Scientist: This site on an HTH arsR-type domain-containing protein mixes exposed proline and leucine with hydroxyl groups and arginines. How does a binder cover the greasy parts while satisfying the polar groups beside them?

The target is: MSIDVSLALKALDNPTRLKILNWLKEPRRHFPSQEVDPETTGVCVSIIQDKAGLSQPTVSLYLSTLQRAQLVTSQRIGPWTYYKRNEASIALLKEALGELI

The starting 64-residue minibinder is: DYFEEQIEKYGIDESYTLDEAAADLYEESPEGEAEVELYEGNDKLLDEAVSAYRERLKDWLAEQ

Predicted complex (target, then binder):
Amino acid sequence: MSIDVSLALKALDNPTRLKILNWLKEPRRHFPSQEVDPETTGVCVSIIQDKAGLSQPTVSLYLSTLQRAQLVTSQRIGPWTYYKRNEASIALLKEALGELI
Amino acid sequence: DYFEEQIEKYGIDESYTLDEAAADLYEESPEGEAEVELYEGNDKLLDEAVSAYRERLKDWLAEQ
Repeated sequence: MSIDVSLALKALDNPTRLKILNWLKEPRRHFPSQEVDPETTGVCVSIIQDKAGLSQPTVSLYLSTLQRAQLVTSQRIGPWTYYKRNEASIALLKEALGELI
Repeated sequence: DYFEEQIEKYGIDESYTLDEAAADLYEESPEGEAEVELYEGNDKLLDEAVSAYRERLKDWLAEQ
């Protein structure tokens, strides 16, 4: 498994996308209103939307950008899509960056 | 027409919500490519542009 470093860096080069990724680092702390455990299942798009203060299609765009860069993963349960940090991919990114810089 | 071509080109199907479809189609569109770069760092302006795109898609879907 490998990660596209250039794509990942581009995905991280936005303050709000960085905030979203950082919130997903401690999802129980940042999303206490979600009834389903956000560590196990991930965080629903609408819950992320509420915290970001943006419309749902904009948050979907940001999450899609992070997902294409392999920084988050998603799962659909019923009508809801939940997002989690991709810890394996982020570890690969850190390792790749350590070799390049 | 425009939306029909984009949906077929990018493989949008029934599993997509309107918001997911709008996000994917917008980002791949010529206006979206330009506006994402232009509005980088300005969440409010991008939000207005993406939301307007979503409404256009919604209206088009209602006509199908």

Colleague: All structures and binding effects here are computed predictions, with none measured in a laboratory. On binder helix 2, D19 and A23 lie against the target helix that carries Q56, P57, S60 and L61, while binder E20 and E27 form salt bridges with target R76 and R68. Binder helix 4 contributes D43, L46, D47, V50, S51 and R54, mostly facing the target between L54 and Y62. This design is the incumbent until a variant beats it.

Scientist: What do you predict for complex formation with the binder swap E40K?

Colleague: It is predicted to be disfavoured. E40, in a loop, hydrogen-bonds to target N14, and the variant has no reliable placement. Lysine cannot accept a hydrogen bond, which may matter in this setting.

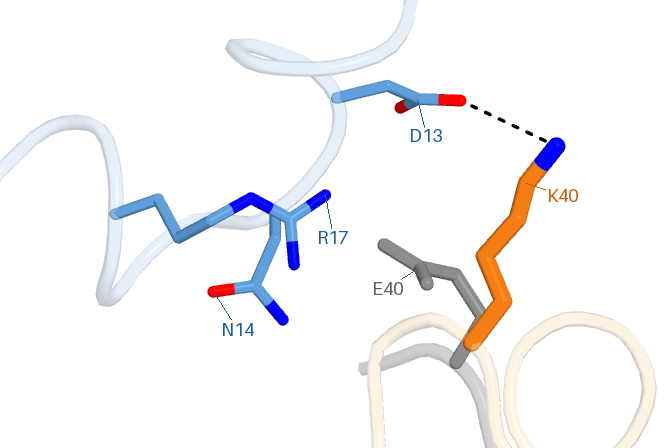
E40K near target D13, N14 and R17, with the old side chain gray, the new one orange and target residues blue. Here and below, any dashes link polar atoms that lie close in one sampled model; the text goes by what most predictions agree on, which may be fewer bonds.

Scientist: A23W: keep or toss?

Colleague: Toss; predicted binding worsens greatly. Alanine's methyl group sits against target S60 and L61. The tryptophan's contacts are uncertain, but its ring is probably too large for the gap between the helices.

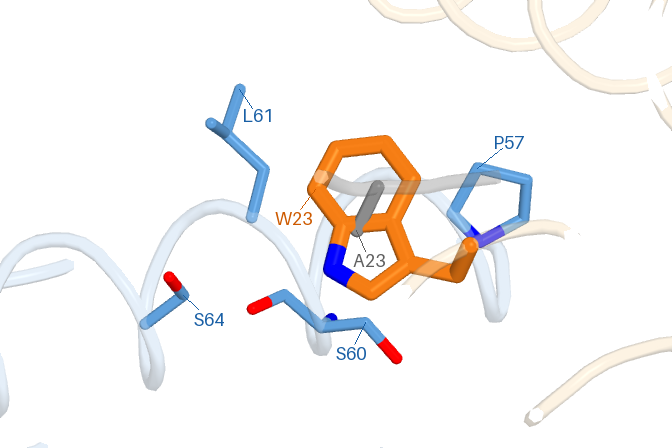
A23W with target P57, S60, L61 and S64.

Scientist: Your verdict on D19K+E27D+S51E: help, hindrance or neither?

Colleague: A large predicted hindrance, leaving the docking unclear. In the incumbent, D19 touches target Q56 and P57, E27 reaches target L61 and R68, and S51 hydrogen-bonds to target S55. Reversing a charge, shortening a salt-bridging arm or enlarging a serine could each hurt, and their effects cannot be separated.

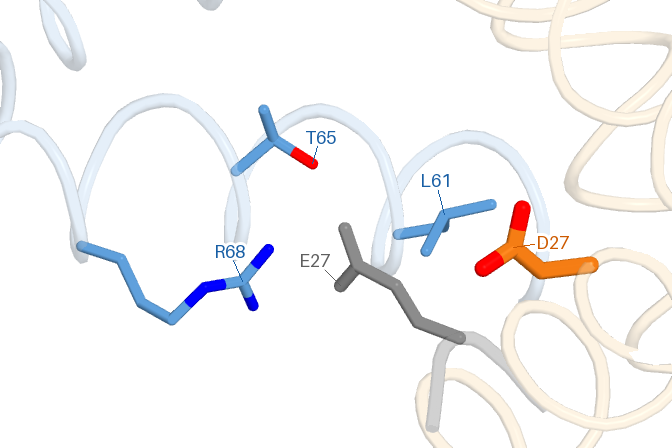
E27D overlaid on the earlier design's pose, with target L61, T65 and R68.

Scientist: In which direction does G32L push binding?

Colleague: Downward, by prediction. G32, in binder helix 3, has no persistent contact with the target, and the variant cannot be placed with confidence. The contacts don't explain this loss.

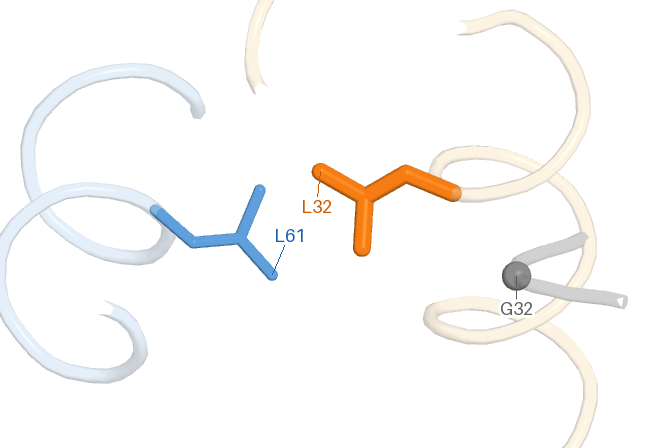
G32L with target L61.

Scientist: Predict the effect of D47I on complex formation.

Colleague: It is predicted to be strongly disfavoured. D47, on helix 4, nestles against target L54, S55 and T58, hydrogen-bonding to both hydroxyls and to the S55 backbone. No dependable arrangement emerges for isoleucine, whose side chain could make none of those bonds.

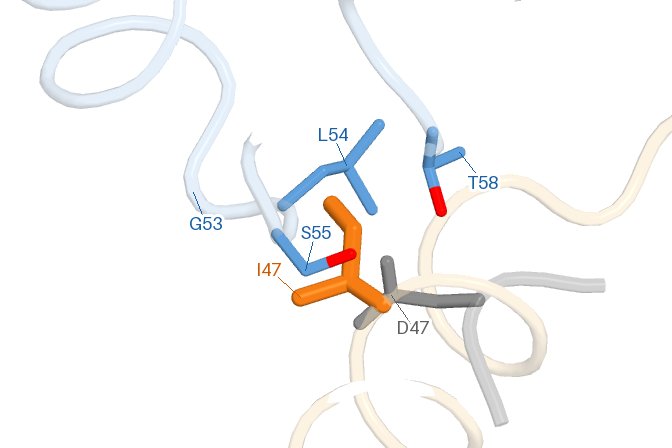
D47I overlaid on the earlier design's pose, with target G53, L54, S55 and T58.

Scientist: Keep or toss A23H+D47W+S51L?

Colleague: Toss; expected binding is far weaker, and the geometry is unresolved. The swaps add bulk opposite target S60 and L61 and remove the groups that bond to target S55 and T58. Crowding and lost polar partners are both plausible, though no single swap can be blamed.

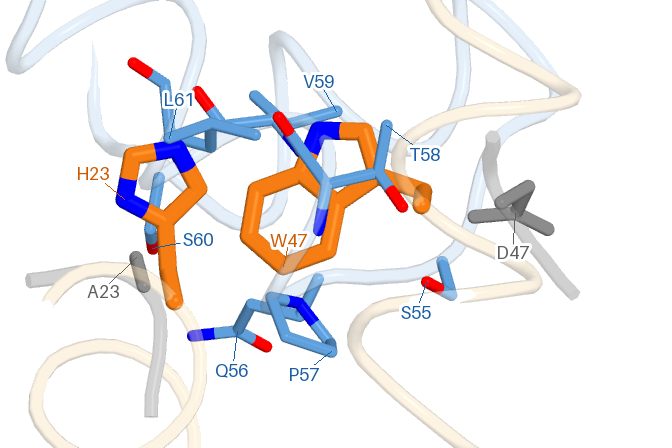
D47W and A23H overlaid on the earlier design's pose, with target S55 through L61.

Scientist: Is D47Q a help, a hindrance or neither?

Colleague: A predicted hindrance, with no trustworthy bound structure. Glutamine can still hydrogen-bond, but it is longer and neutral. That suggests target S55 and T58 prefer aspartate's reach or charge to polarity alone.

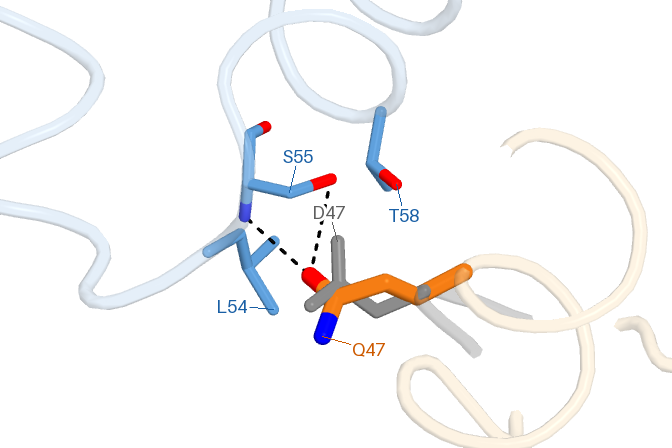
D47Q with target L54, S55 and T58.

Scientist: Which way does R54Y move binding?

Colleague: Sharply upward in the prediction, making this variant the incumbent. Both side chains rest on target P57 from helix 4, but an aromatic face may suit the proline ring better than a flexible, charged arginine does. Elsewhere, binder D19 gains hydrogen bonds to target Q56 and S60, suggesting that helix 2 also seats better.

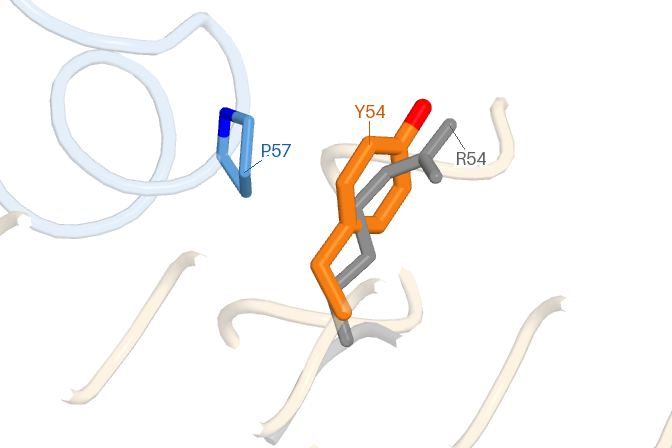
R54Y with target P57.

Scientist: What happens to complex formation with D19E?

Colleague: It is predicted to be disfavoured. Glutamate still touches target Q56 and P57 from helix 2, but loses the hydrogen bonds to Q56 and S60. The charge is unchanged, so the extra methylene probably puts the carboxylate out of position.

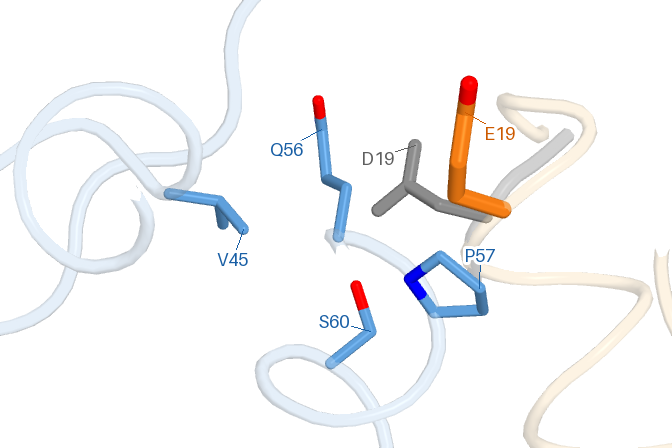
D19E with target V45, Q56, P57 and S60.

Scientist: L46A: keep or toss, binding-wise?

Colleague: Toss; computed binding falls steeply. L46, on helix 4, leans against target Y62, and the alanine variant has no convincing placement. A methyl group probably cannot reach that ring, and may also support the binder's own fold less well.

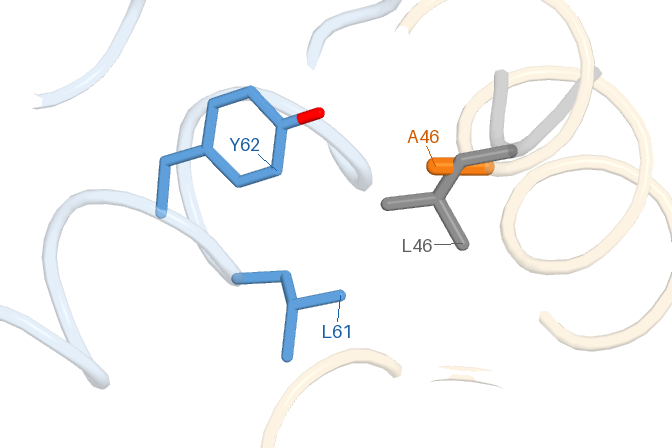
L46A with target L61 and Y62.

Scientist: Could you give me your verdict on E20Y+E40Q+D47L?

Colleague: A major predicted hindrance, with the new contacts uncertain. In the incumbent, E20 pairs with target R76 and hydrogen-bonds to T81. Binder E40 bonds to target N14 and now forms a salt bridge with R17, while binder D47 holds target S55 and T58. All three carboxylates disappear together, so their individual costs are unknown.

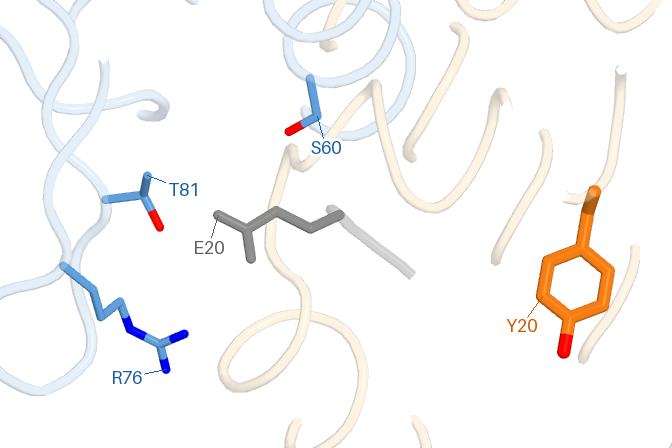
E20Y overlaid on the earlier design's pose, with target S60, R76 and T81.

Scientist: In which direction does D47H push binding?

Colleague: Far downward, as modelled, and the binder's position is ill defined. Histidine has polar atoms, but its bulky, mostly neutral ring probably cannot reproduce the bonds a compact carboxylate makes with target S55 and T58.

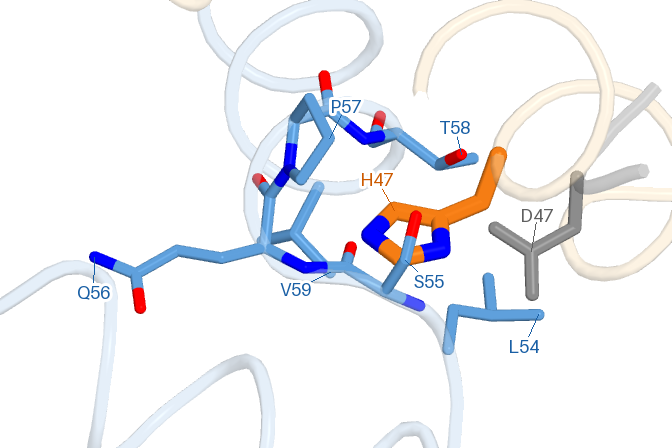
D47H overlaid on the earlier design's pose, with target L54 through V59.

Scientist: Predict the outcome of A23V for complex formation.

Colleague: It is predicted to be heavily disfavoured. Valine keeps alanine's contacts with target S60 and L61 and adds P57, and binder E27 gains a hydrogen bond to target S64. However, binder D19 loses its bond to target S60. The branched side chain may shift helix 2, so added contacts need not mean a better fit.

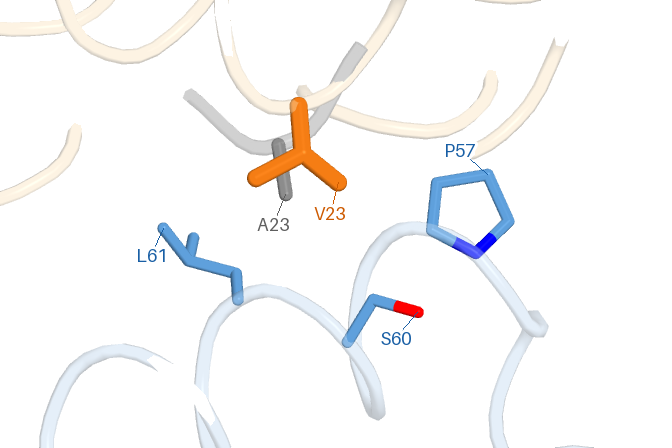
A23V with target P57, S60 and L61.

Scientist: Would you keep or toss Y16M?

Colleague: Keep; predicted binding improves, and this becomes the incumbent. Tyrosine and methionine alike only graze target R76 from this binder loop, so the contacts leave the gain unexplained.

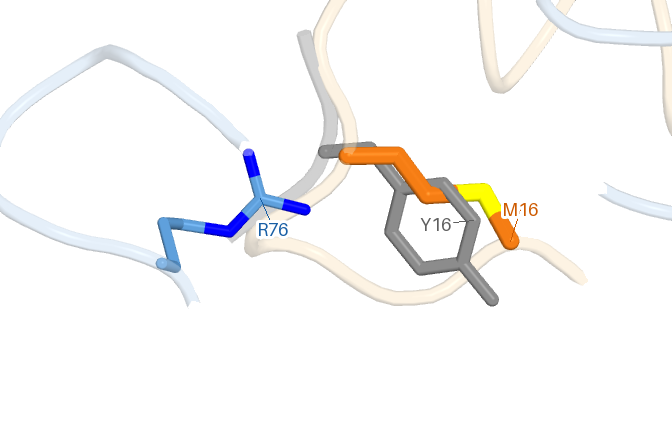
Y16M with target R76.

Scientist: A23G: help, hindrance or neither?

Colleague: A severe hindrance, by prediction. Alanine fits against target S60 and L61, whereas glycine merely brushes P57 and L61. Removing the methyl probably leaves a gap, and glycine may also loosen helix 2. With larger residues losing too, this position appears to have a narrow size tolerance.

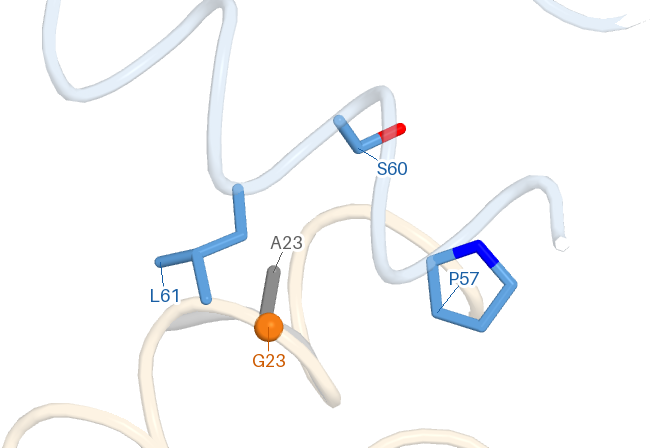
A23G with target P57, S60 and L61.

Scientist: Where does E28K+V36I+E40K send binding?

Colleague: Upward, as computed, so this variant takes over as incumbent. On helix 3, I36 settles against target L61, which valine only skims. K28, on helix 2, has no lasting target contact, like the glutamate it replaces, and K40 gives up the links to target N14 and R17. Binder D43 and V50 gain close contact with target Y62 and T58, respectively.

Better packing may outweigh the lost polar links, but no variant isolates V36I. E40K alone is unfavourable in the starting design, so its presence here doesn't show that it helps.

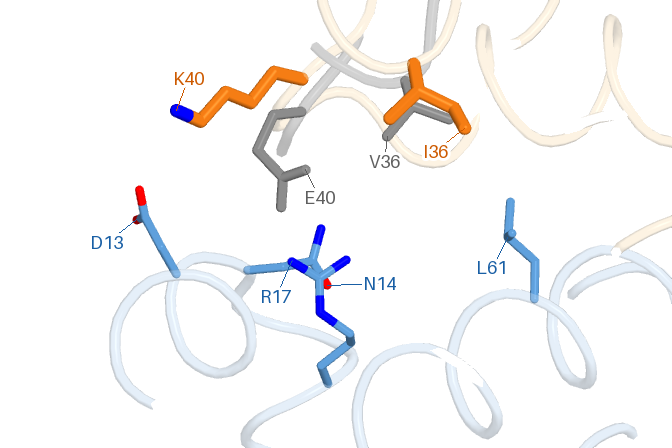
E40K and V36I with target D13, N14, R17 and L61.

Scientist: What do you predict for complex formation with Y54R?

Colleague: It is predicted to be strongly disfavoured. Arginine still meets target P57, but binder D19 loses its hydrogen bonds to target Q56 and S60, and binder V50 loses contact with target T58. This reversal supports the idea that tyrosine helps seat the wider interface.

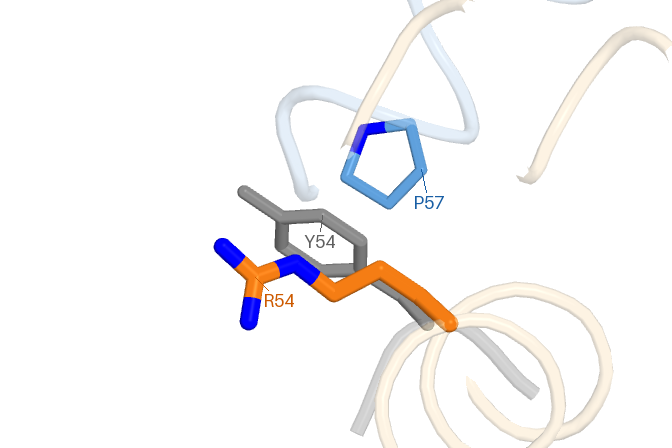
Y54R with target P57.

Scientist: Which design is best overall?

Colleague: The incumbent, carrying Y16M+E28K+V36I+E40K+R54Y. It is predicted to bind far better than the starting design, and its interface is modelled with confidence.

Its sequence is: DYFEEQIEKYGIDESMTLDEAAADLYEKSPEGEAEIELYKGNDKLLDEAVSAYYERLKDWLAEQ

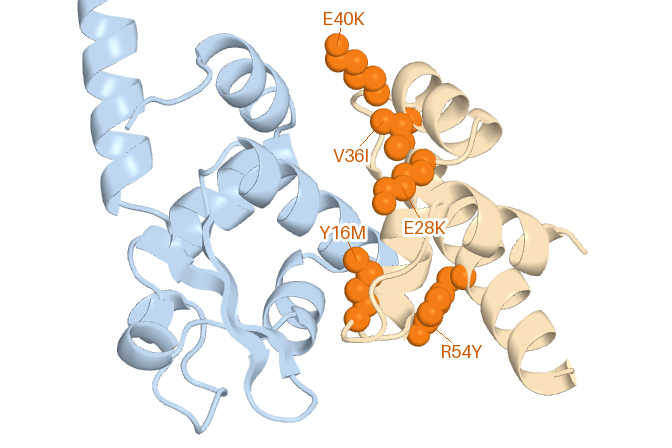
The whole final complex, with the target pale blue, the binder pale orange and side chains that differ from the start as orange spheres.

Scientist: So what does this target want from a binder?

Colleague: The predictions favour short carboxylates at its neutral polar groups: binder D47 at target S55 and T58, and binder D19 at target Q56 and S60. They also favour closely matched packing, with tyrosine at binder position 54 against target P57, leucine at 46 against target Y62, and alanine at 23 against target S60 and L61. Binder I36 and V50 extend that nonpolar surface.

Around it, binder E20 and E27 pair with target R76 and R68. Hydrogen bonds join binder D43 to target N14, T16 and Y62, binder S51 to target S55, and binder S15 to target R76 through the backbone. None of these surrounding positions is varied alone, so their individual importance is less certain.

The predictions argue against replacing binder D47 with greasy or larger polar residues, lengthening D19, trimming L46, restoring arginine at 54, or making A23 either larger or smaller.